# Side-chain changes in a minibinder against a BMP family substrate-binding protein

The target was the BMP family ABC transporter substrate-binding protein from Micromonosporaceae.

Target sequence: MDKRLQGSAATGRDAGRRLPGRPSWWLGGAAAVLVAAGLATWALWPGDERPDPRSRVYTEASACLLTPAQGTTDASAAPVWAGMQQASTETRGKVSFLEVDGAQTAQNASTFLATLVNGGCDVVLAAGEAPNGAVLQGAGQFPQAKFIAVTTVDDGKSLANVVRVTDSDPARVTSRVHDLVAEVLSAKGD

Starting binder sequence: DEKKKKIKIVKILKKIFKKILKILFKKIVFDYPDDEENEKYINKKIKKLAKLYKIFEKFLKDFLKD

Co-folded model of the target and the binder:
């Protein structure tokens, strides 16, 4: 008499039970992992055109410019970018820029500012109304960050981590930006 | 309290995201030469990071609202 298989086939119902509902706190952890993996894949996706190879070696120091929508061709941004490029050539520090995309407001620009600061720019420069608004409103949230606000508006406020460039002459803006950025890039580069 | 736990989770997620952002940002900025074509390419990639940062902040805000 064979009794060995009672319920063995029936245990497939319990053993084959689909995953029970996961606790909500595991969903939070799983979401964090998926977000991190998605961020890495999306940001590193190689679908864009390749730039040409370069011949110049850079230090680990970086200066970043937050611009209005027109980028480095914006009238307020162009002289700032020129000064940054001069500082880069002199120090071998890396310079880059980020356009504010979408609404040209200090509120919208604040997310773009936070990207540069949290990305690790050693100094963040602002040119134009929205970028400068973001710096002046947000600099207190980043007390360890250094900012250079290039604006003709002088509201008399002093922020310990913000240097203002209030010149209206583009050549003076370029010269001031060059000197300020070269100092920062030289200090970090070594 | 569930509210306290959510705030702790948000704090941890912000730390993790900022570390990942820093790694990706440095890779984008320092892997390419600094010339006119690469300046535009780097800017395009950093814009993608900024959009991702915005999505992340919205997710955290919605998570705290419950």
């Amino acid at each position: 008499m064979d009794k060995r298989l009672q319920g063995s086939a029936a245990t497939g119902r319990d053993a084959g039970r689909r995953l029970p509902g996961r606790p909500s706190w595991w969903l939070g952890g799983a979401a964090a992992v998926l977000v991190a993996a998605g961020l890495a894949t999306w940001a590193l996706w190689p679908g864009d055109e390749r730039p040409d190879p370069r011949s110049r070696v850079y230090t680990e120091a970086s200066a970043c410019l937050l611009t209005p929508a027109q980028g480095t061709t914006d009238a307020s941004a162009a002289p700032v970018w020129a000064g940054m490029q001069q500082a880069s050539t002199e120090t071998r520090g890396k310079v880059s820029f980020l356009e504010v995309d979408g609404a040209q407001t200090a509120q919208n620009a604040s997310t773009f500012l936070a990207t540069l600061v949290n990305g690790g720019c050693d100094v963040v420069l602002a040119a134009g109304e929205a970028p400068n608004g973001a710096v002046l409103q947000g600099a207190g949230q980043f007390p360890q960050a250094k900012f250079i606000a290039v604006t003709t508006v002088d509201d008399g406020k002093s922020l310990a981590n913000v240097v203002r460039v209030t010149d209206s002459d583009p050549a003076r803006v370029t010269s001031r930006v060059h000197d300020l950025v070269a100092e920062v890039l030289s200090a970090k580069g070594d | 309290d569930e509210k306290k736990k959510k705030i702790k989770i948000v704090k941890i997620l912000k730390k993790i995201f900022k570390k990942i952002l820093k790694i990706l940002f440095k890779k984008i900025v320092f892997d390419y030469p600094d010339d006119e074509e690469n300046e535009k390419y780097i800017n395009k990639k950093i814009k993608k990071l900024a959009k991702l940062y915005k999505i992340f902040e919205k997710f955290l805000k919605d998570f705290l609202k419950d």

All structures, and all judgments of how a change affected binding, were computed rather than measured.

## 1. Phe30Asp

Phe30, in the binder's first helix, packed against target Glu60, Ser62 and Lys94. The Phe30Asp mutant ranked lower than the starting design and was dropped. Aspartate formed a salt bridge with target Lys94, but the packing disappeared, as did binder Tyr32's backbone hydrogen bond to that lysine. The charge pair apparently could not replace the ring's broad surface.

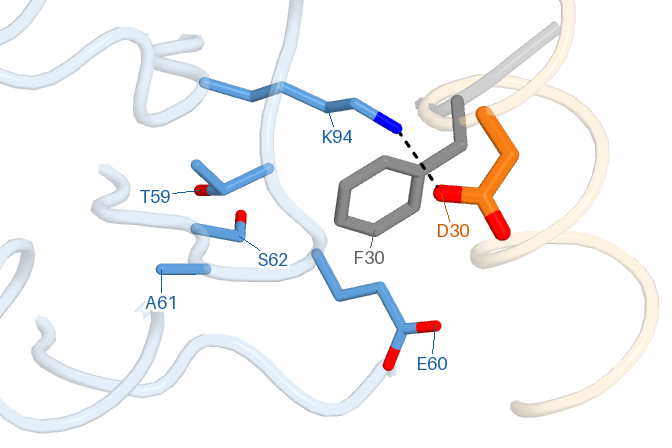
Phe30Asp, with the old side chain gray, the new one orange, and target Thr59, Glu60, Ala61, Ser62 and Lys94 blue. In every panel, a dashed line is a polar contact in that particular model; the description keeps to bonds found in a majority of the models.

## 2. Lys14Gln

Lys14Gln removed a charge from a first-helix position with no stable target contact. The ranking was essentially unchanged, and the starting design stayed. Glutamine also found no partner, which probably explains the tolerance.

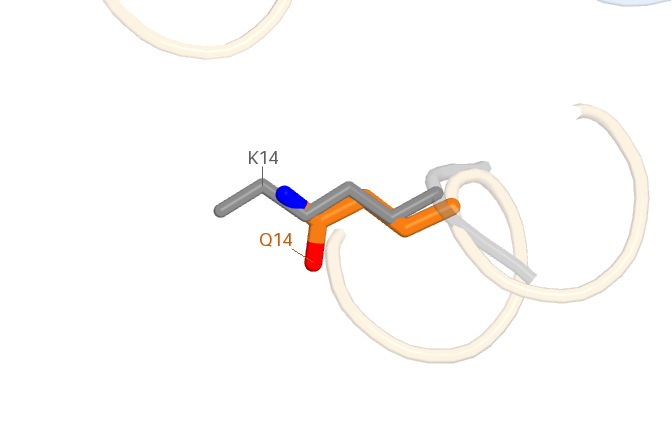
Lys14Gln, with no target residue near enough to draw.

## 3. Phe17Leu

Phe17Leu replaced a first-helix ring that rested on target Leu39. This mutant was expected to be a weaker binder and was not kept. Leucine made no lasting contact, and binder Ile20, Leu24 and Leu52 lost their packing on target Ala36, Leu44 and Leu39, respectively. The larger ring may have supported this hydrophobic patch.

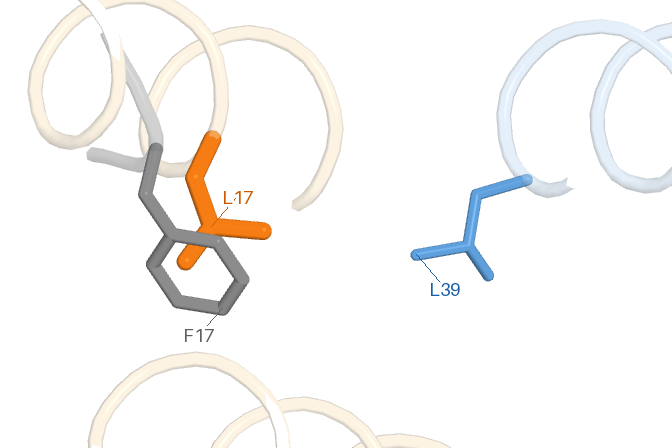
Phe17Leu beside target Leu39.

## 4. Asp34Gln

Asp34, in the loop between the binder's helices, touched target Tyr58 and Lys94 and made a backbone hydrogen bond to Tyr58. Asp34Gln ranked higher and became the best design so far.

In a shifted pose, glutamine kept the Tyr58 contacts, packed against target Val95, and hydrogen-bonded to Lys94 and the Val95 backbone. Its longer reach and its amide, which both donates and accepts hydrogen bonds, probably suited this target strand.

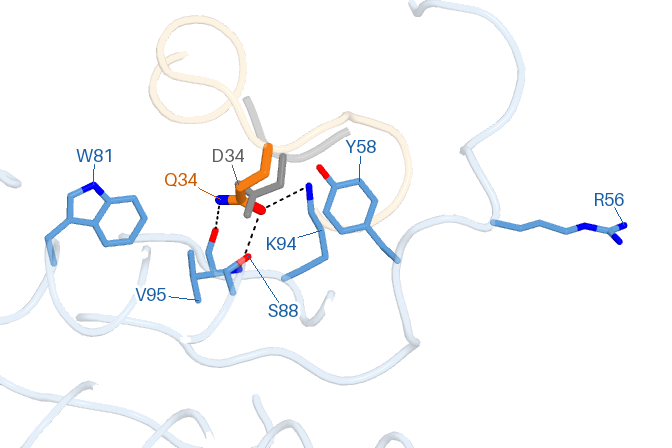
Asp34Gln among target residues including Tyr58, Lys94 and Val95.

## 5. Lys27Glu

Lys27Glu reversed a first-helix charge that had no persistent partner in the Gln34 design. The mutant ranked about level and was set aside. Glutamate likewise made no steady contact. The pose moved and binder Lys26 paired with target Glu60, but packing losses elsewhere may have offset this.

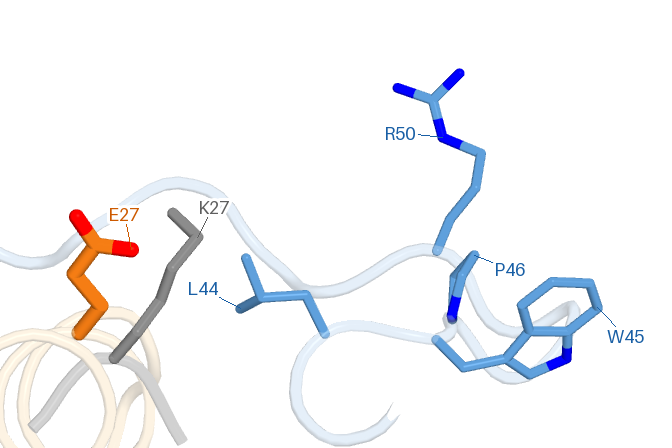
Lys27Glu with target Leu44, Trp45, Pro46 and Arg50.

## 6. Phe30Asp/Glu39Leu/Tyr53Gln

Binder Phe30 lay against target Glu60, Ala61, Ser62 and Lys94. In the second helix, Glu39 touched target Trp81 and hydrogen-bonded to Gln85, while binder Tyr53 touched target Ala114 and Thr115 and hydrogen-bonded to Asn118. Phe30Asp/Glu39Leu/Tyr53Gln ranked about the same as the best design so far and was not adopted.

Asp30 paired with target Lys94 but approached the like charge of Glu60. Binder Leu39 still touched target Trp81, and binder Gln53 retained the bond to target Asn118. The other changes or the shifted pose may have compensated for losing Phe30, though their effects could not be separated.

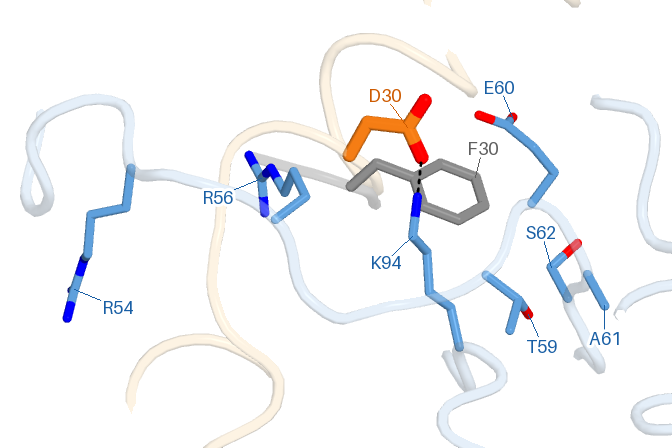
Phe30Asp in the triple mutant, with target residues including Glu60, Ser62 and Lys94.

## 7. Phe25Pro/Lys27Ile/Lys45Arg

First-helix Phe25 nestled against target Cys64, Leu116, Gly119 and Cys121, whereas binder Lys27 and second-helix Lys45 had no regular partners. Phe25Pro/Lys27Ile/Lys45Arg ranked far lower and was discarded.

The mutant could not be placed reliably on the target. Proline removes the aromatic surface and lacks the backbone NH that helps hold a helix together, making it a plausible cause, but it was not tested alone.

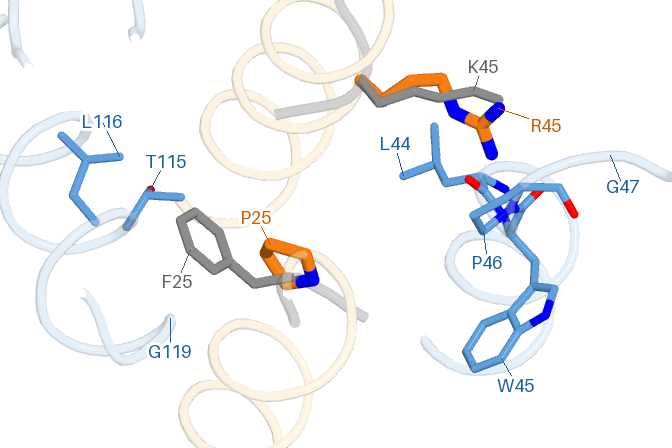
Phe25Pro and Lys45Arg overlaid on the earlier design's pose, with target residues including Trp45, Leu116 and Gly119.

## 8. Lys6Ala/Lys47Ile/Ala50Ser

First-helix Lys6 had no stable contact. Second-helix Lys47 lay along target Leu98, Glu99 and Asp101, forming a salt bridge with Glu99, and binder Ala50 touched target Phe112 and Thr115. Lys6Ala/Lys47Ile/Ala50Ser left predicted binding much the same and was not retained.

Ala6 remained unengaged, Ile47 preserved the packing without the salt bridge, and Ser50 added a hydrogen bond to target Thr115. Gains and losses may have balanced.

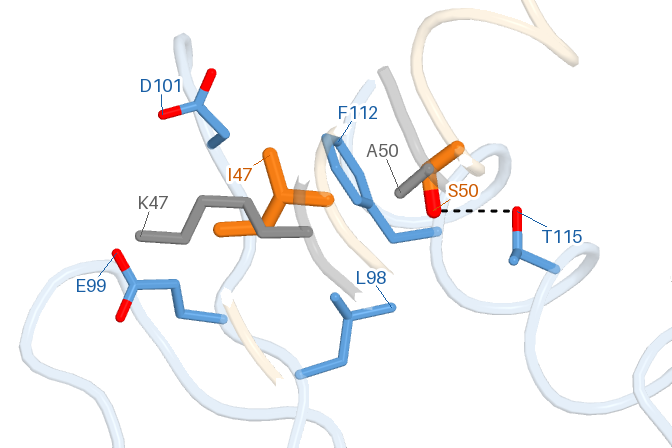
Lys47Ile and Ala50Ser with target Leu98, Glu99, Asp101, Phe112 and Thr115.

## 9. Leu21Ile

First-helix Leu21 contacted target Thr115 and Asn118. Leu21Ile made little difference to the ranking, so leucine stayed. Isoleucine touched only Asn118, while in the shifted pose binder Glu57 hydrogen-bonded to target Thr111. The site seemed to accept either branching pattern.

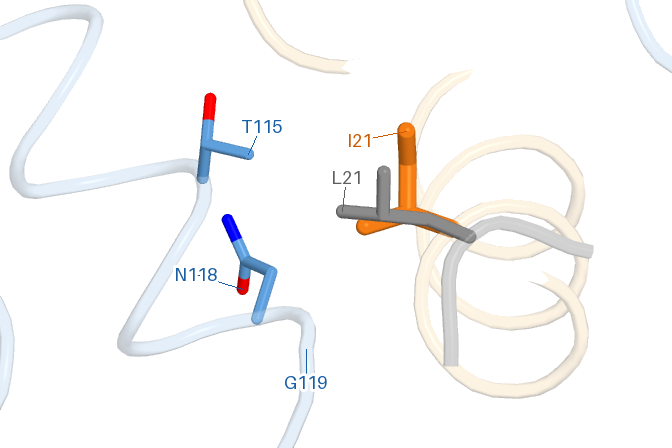
Leu21Ile with target Thr115, Asn118 and Gly119.

## 10. Phe30Asp

Phe30Asp was next made alone in the Gln34 design, removing the ring from target Glu60, Ala61, Ser62 and Lys94. The mutant ranked lower, and phenylalanine stayed.

Aspartate again paired with Lys94 close to the negative Glu60, and its backbone bonded to target Arg54. However, binder Val29, Tyr32 and Gln34 lost hydrogen bonds to Lys94. Lost packing and bonding probably contributed, although mutant 6 tolerated similar losses, so the cost appeared to depend on the accompanying changes.

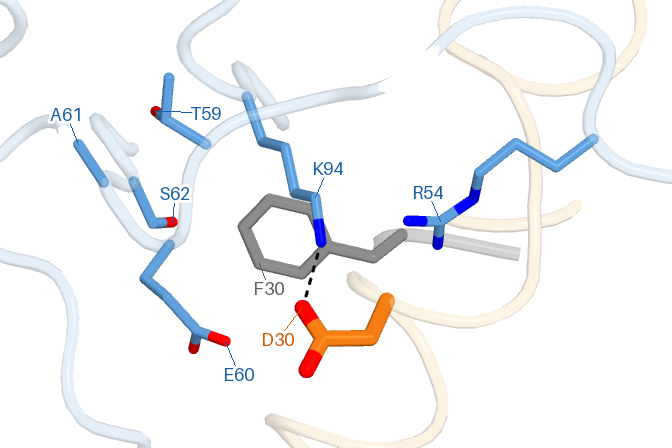
Phe30Asp with target residues including Arg54, Glu60 and Lys94.

## 11. Leu13Val

Leu13Val shortened a first-helix side chain that no longer had a consistent target contact. It ranked alongside the best design so far and was not kept. Valine only grazed target Ala32, suggesting that this position contributed little.

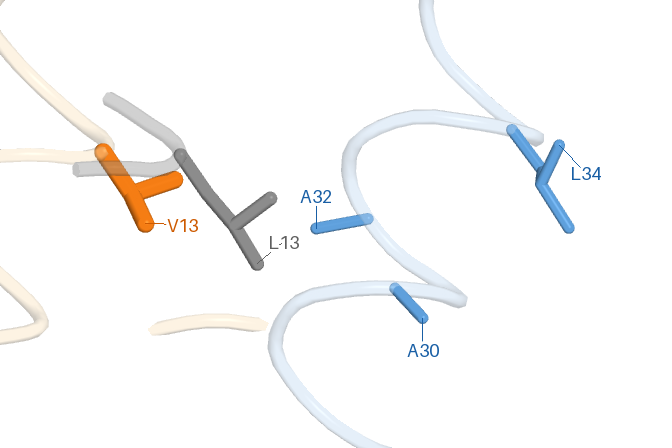
Leu13Val with target Ala30, Ala32 and Leu34.

## 12. Asp31Arg

Asp31, at the end of the binder's first helix, just brushed target Pro51 and Arg54. Asp31Arg was expected to be a stronger binder and was carried forward with Gln34.

Arginine had no steady partner in this model. The pose shifted, bringing binder Leu24 against target Ala43 and binder Tyr53 against target Thr111. The new residue's own contacts did not explain the gain.

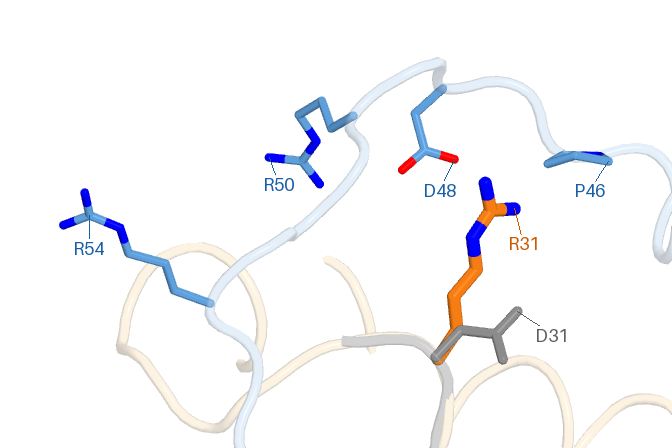
Asp31Arg with target Pro46, Asp48, Arg50 and Arg54.

## 13. Tyr53Gln

Binder Tyr53 now covered target Thr111, Ala114 and Thr115 and hydrogen-bonded to Asn118. With Tyr53Gln alone the ranking held steady, and the change was not adopted. Glutamine hydrogen-bonded to Thr115 and the Thr111 backbone, perhaps making up for the lost aromatic packing.

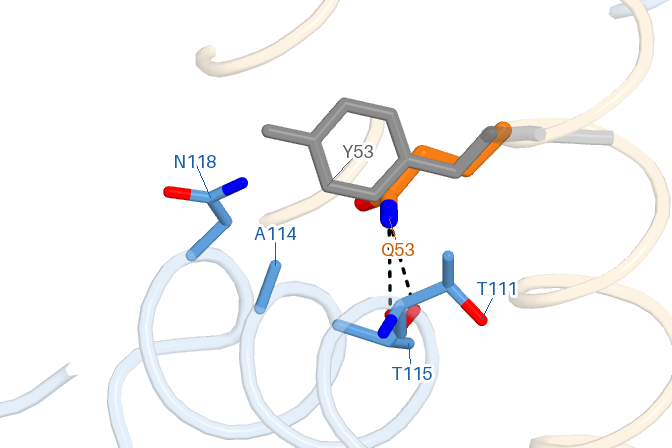
Tyr53Gln with target Thr111, Ala114, Thr115 and Asn118.

## 14. Leu21Ile

Leu21Ile was repeated in the Arg31 design, where leucine still touched target Thr115 and Asn118. Predicted binding was again similar, and leucine remained. Isoleucine kept only the Asn118 contact, while binder Leu49 met target Thr115, possibly filling in for it.

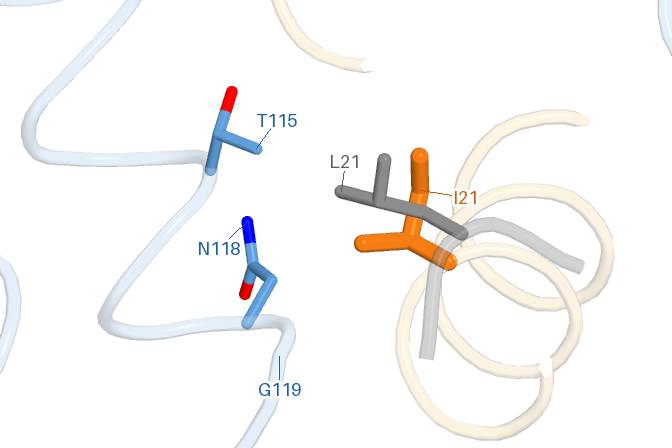
Leu21Ile beside target Thr115, Asn118 and Gly119.

## 15. Leu52Ile

Second-helix Leu52 leaned on target Leu39. Leu52Ile ranked about equally and was left behind. Isoleucine preserved the contact, which apparently accommodated either hydrophobic shape.

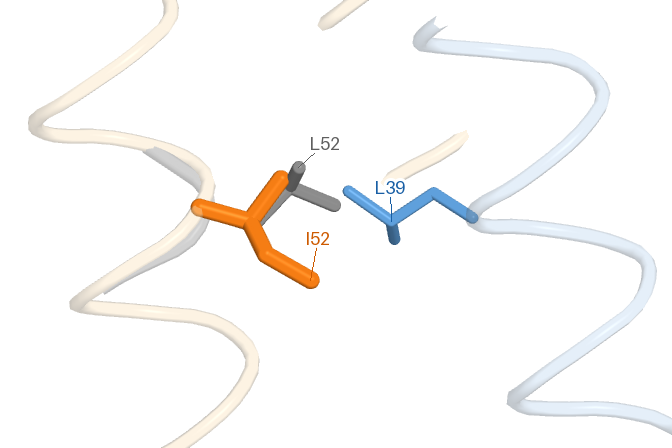
Leu52Ile beside target Leu39.

## 16. Lys18Asn/Ile46Leu/Tyr53Gln

First-helix Lys18 touched target Asn118, second-helix Ile46 touched target Leu98, and binder Tyr53 contacted target Thr111, Ala114, Thr115 and Asn118. Lys18Asn/Ile46Leu/Tyr53Gln ranked higher, and all three changes entered the best design so far.

Asn18 and Leu46 kept their predecessors' partners, while Gln53 packed only against target Thr111 and Ala114. Binder Lys22 gained a hydrogen bond to the target's Asn118 backbone, and binder Lys47 replaced Lys51 in a salt bridge with target Asp101. The benefit may have come from these adjustments across both helices. Tyr53Gln alone had been neutral, and no single change could be credited.

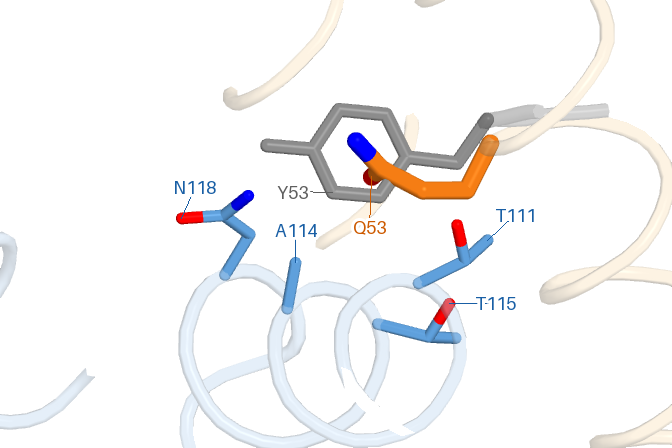
Tyr53Gln in the triple mutant, with target Thr111, Ala114, Thr115 and Asn118.

## 17. Glu2Leu

Glu2Leu replaced a residue near the binder's amino terminus that had no lasting target contact. The mutant ranked much the same and was not kept. Leucine also stayed unengaged, and new contacts elsewhere, including binder Leu24 and Lys27 against target Trp42, brought no evident benefit.

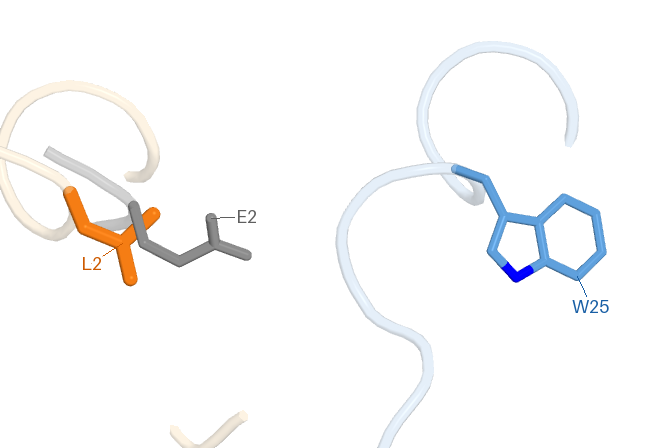
Glu2Leu with target Trp25.

## 18. Lys45Glu

Lys45Glu reversed the charge of a second-helix residue without a stable partner. Expected binding was about unchanged, so lysine stayed. Glutamate merely skimmed target Trp45, probably too lightly for its charge to matter.

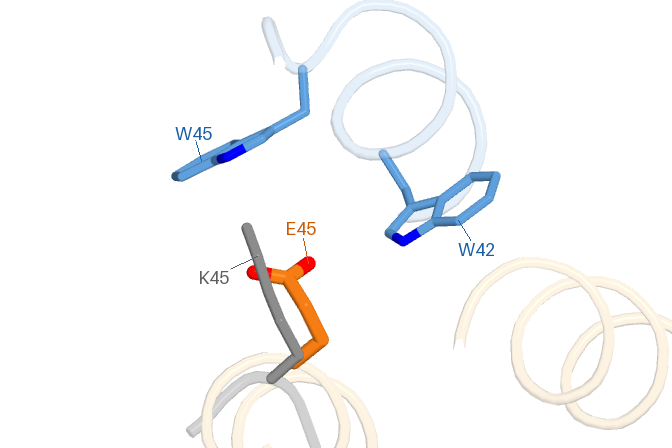
Lys45Glu with target Trp42 and Trp45.

## What this target wants from a binder

The best design overall was mutant 16, which carried Lys18Asn/Asp31Arg/Asp34Gln/Ile46Leu/Tyr53Gln. It ranked far higher than the start and had a confidently predicted interface.

Final binder sequence: DEKKKKIKIVKILKKIFNKILKILFKKIVFRYPQDEENEKYINKKLKKLAKLQKIFEKFLKDFLKD

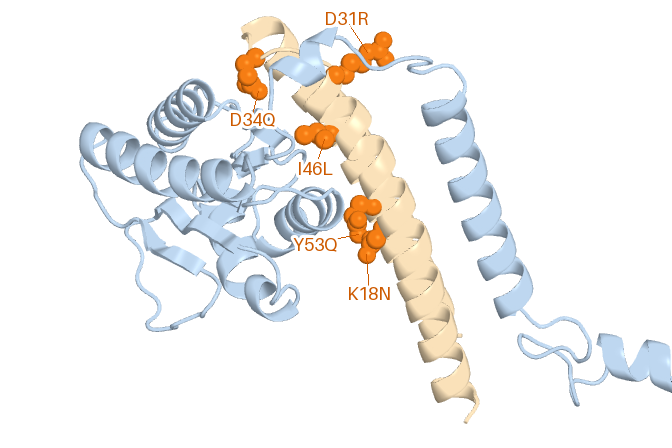
The final complex, with the target pale blue, the binder pale orange, and side chains that differ from the start as orange spheres.

The predictions favored aromatic packing and hydrogen bonding around target Lys94. Binder Phe30 supplied the ring, Val29 and Tyr32 supplied backbone bonds, and the long, neutral amide of Gln34 reached target Lys94 and Val95. Arginine was preferred to aspartate at binder position 31. It paired with target Asp48 in the final model, although that bridge was absent when the change first helped.

Elsewhere, the favored design set hydrophobic Leu21 and Phe25 against the target surface around Gly119, Leu46 against target Leu98, and small Ala50 against target Phe112 and Thr115. Polar binder residues Asn43 and Lys47 engaged target Glu99, with the lysine also reaching Asp101. Binder Asn18, Leu46 and Gln53 were favored as a set.

The predictions argued against placing aspartate alone at binder position 30, reducing Phe17 to leucine in the starting design and, less certainly, putting proline at position 25. They were largely indifferent to isoleucine at positions 21 and 52 and to the single changes tried at the peripheral positions 2, 13, 14, 27 and 45.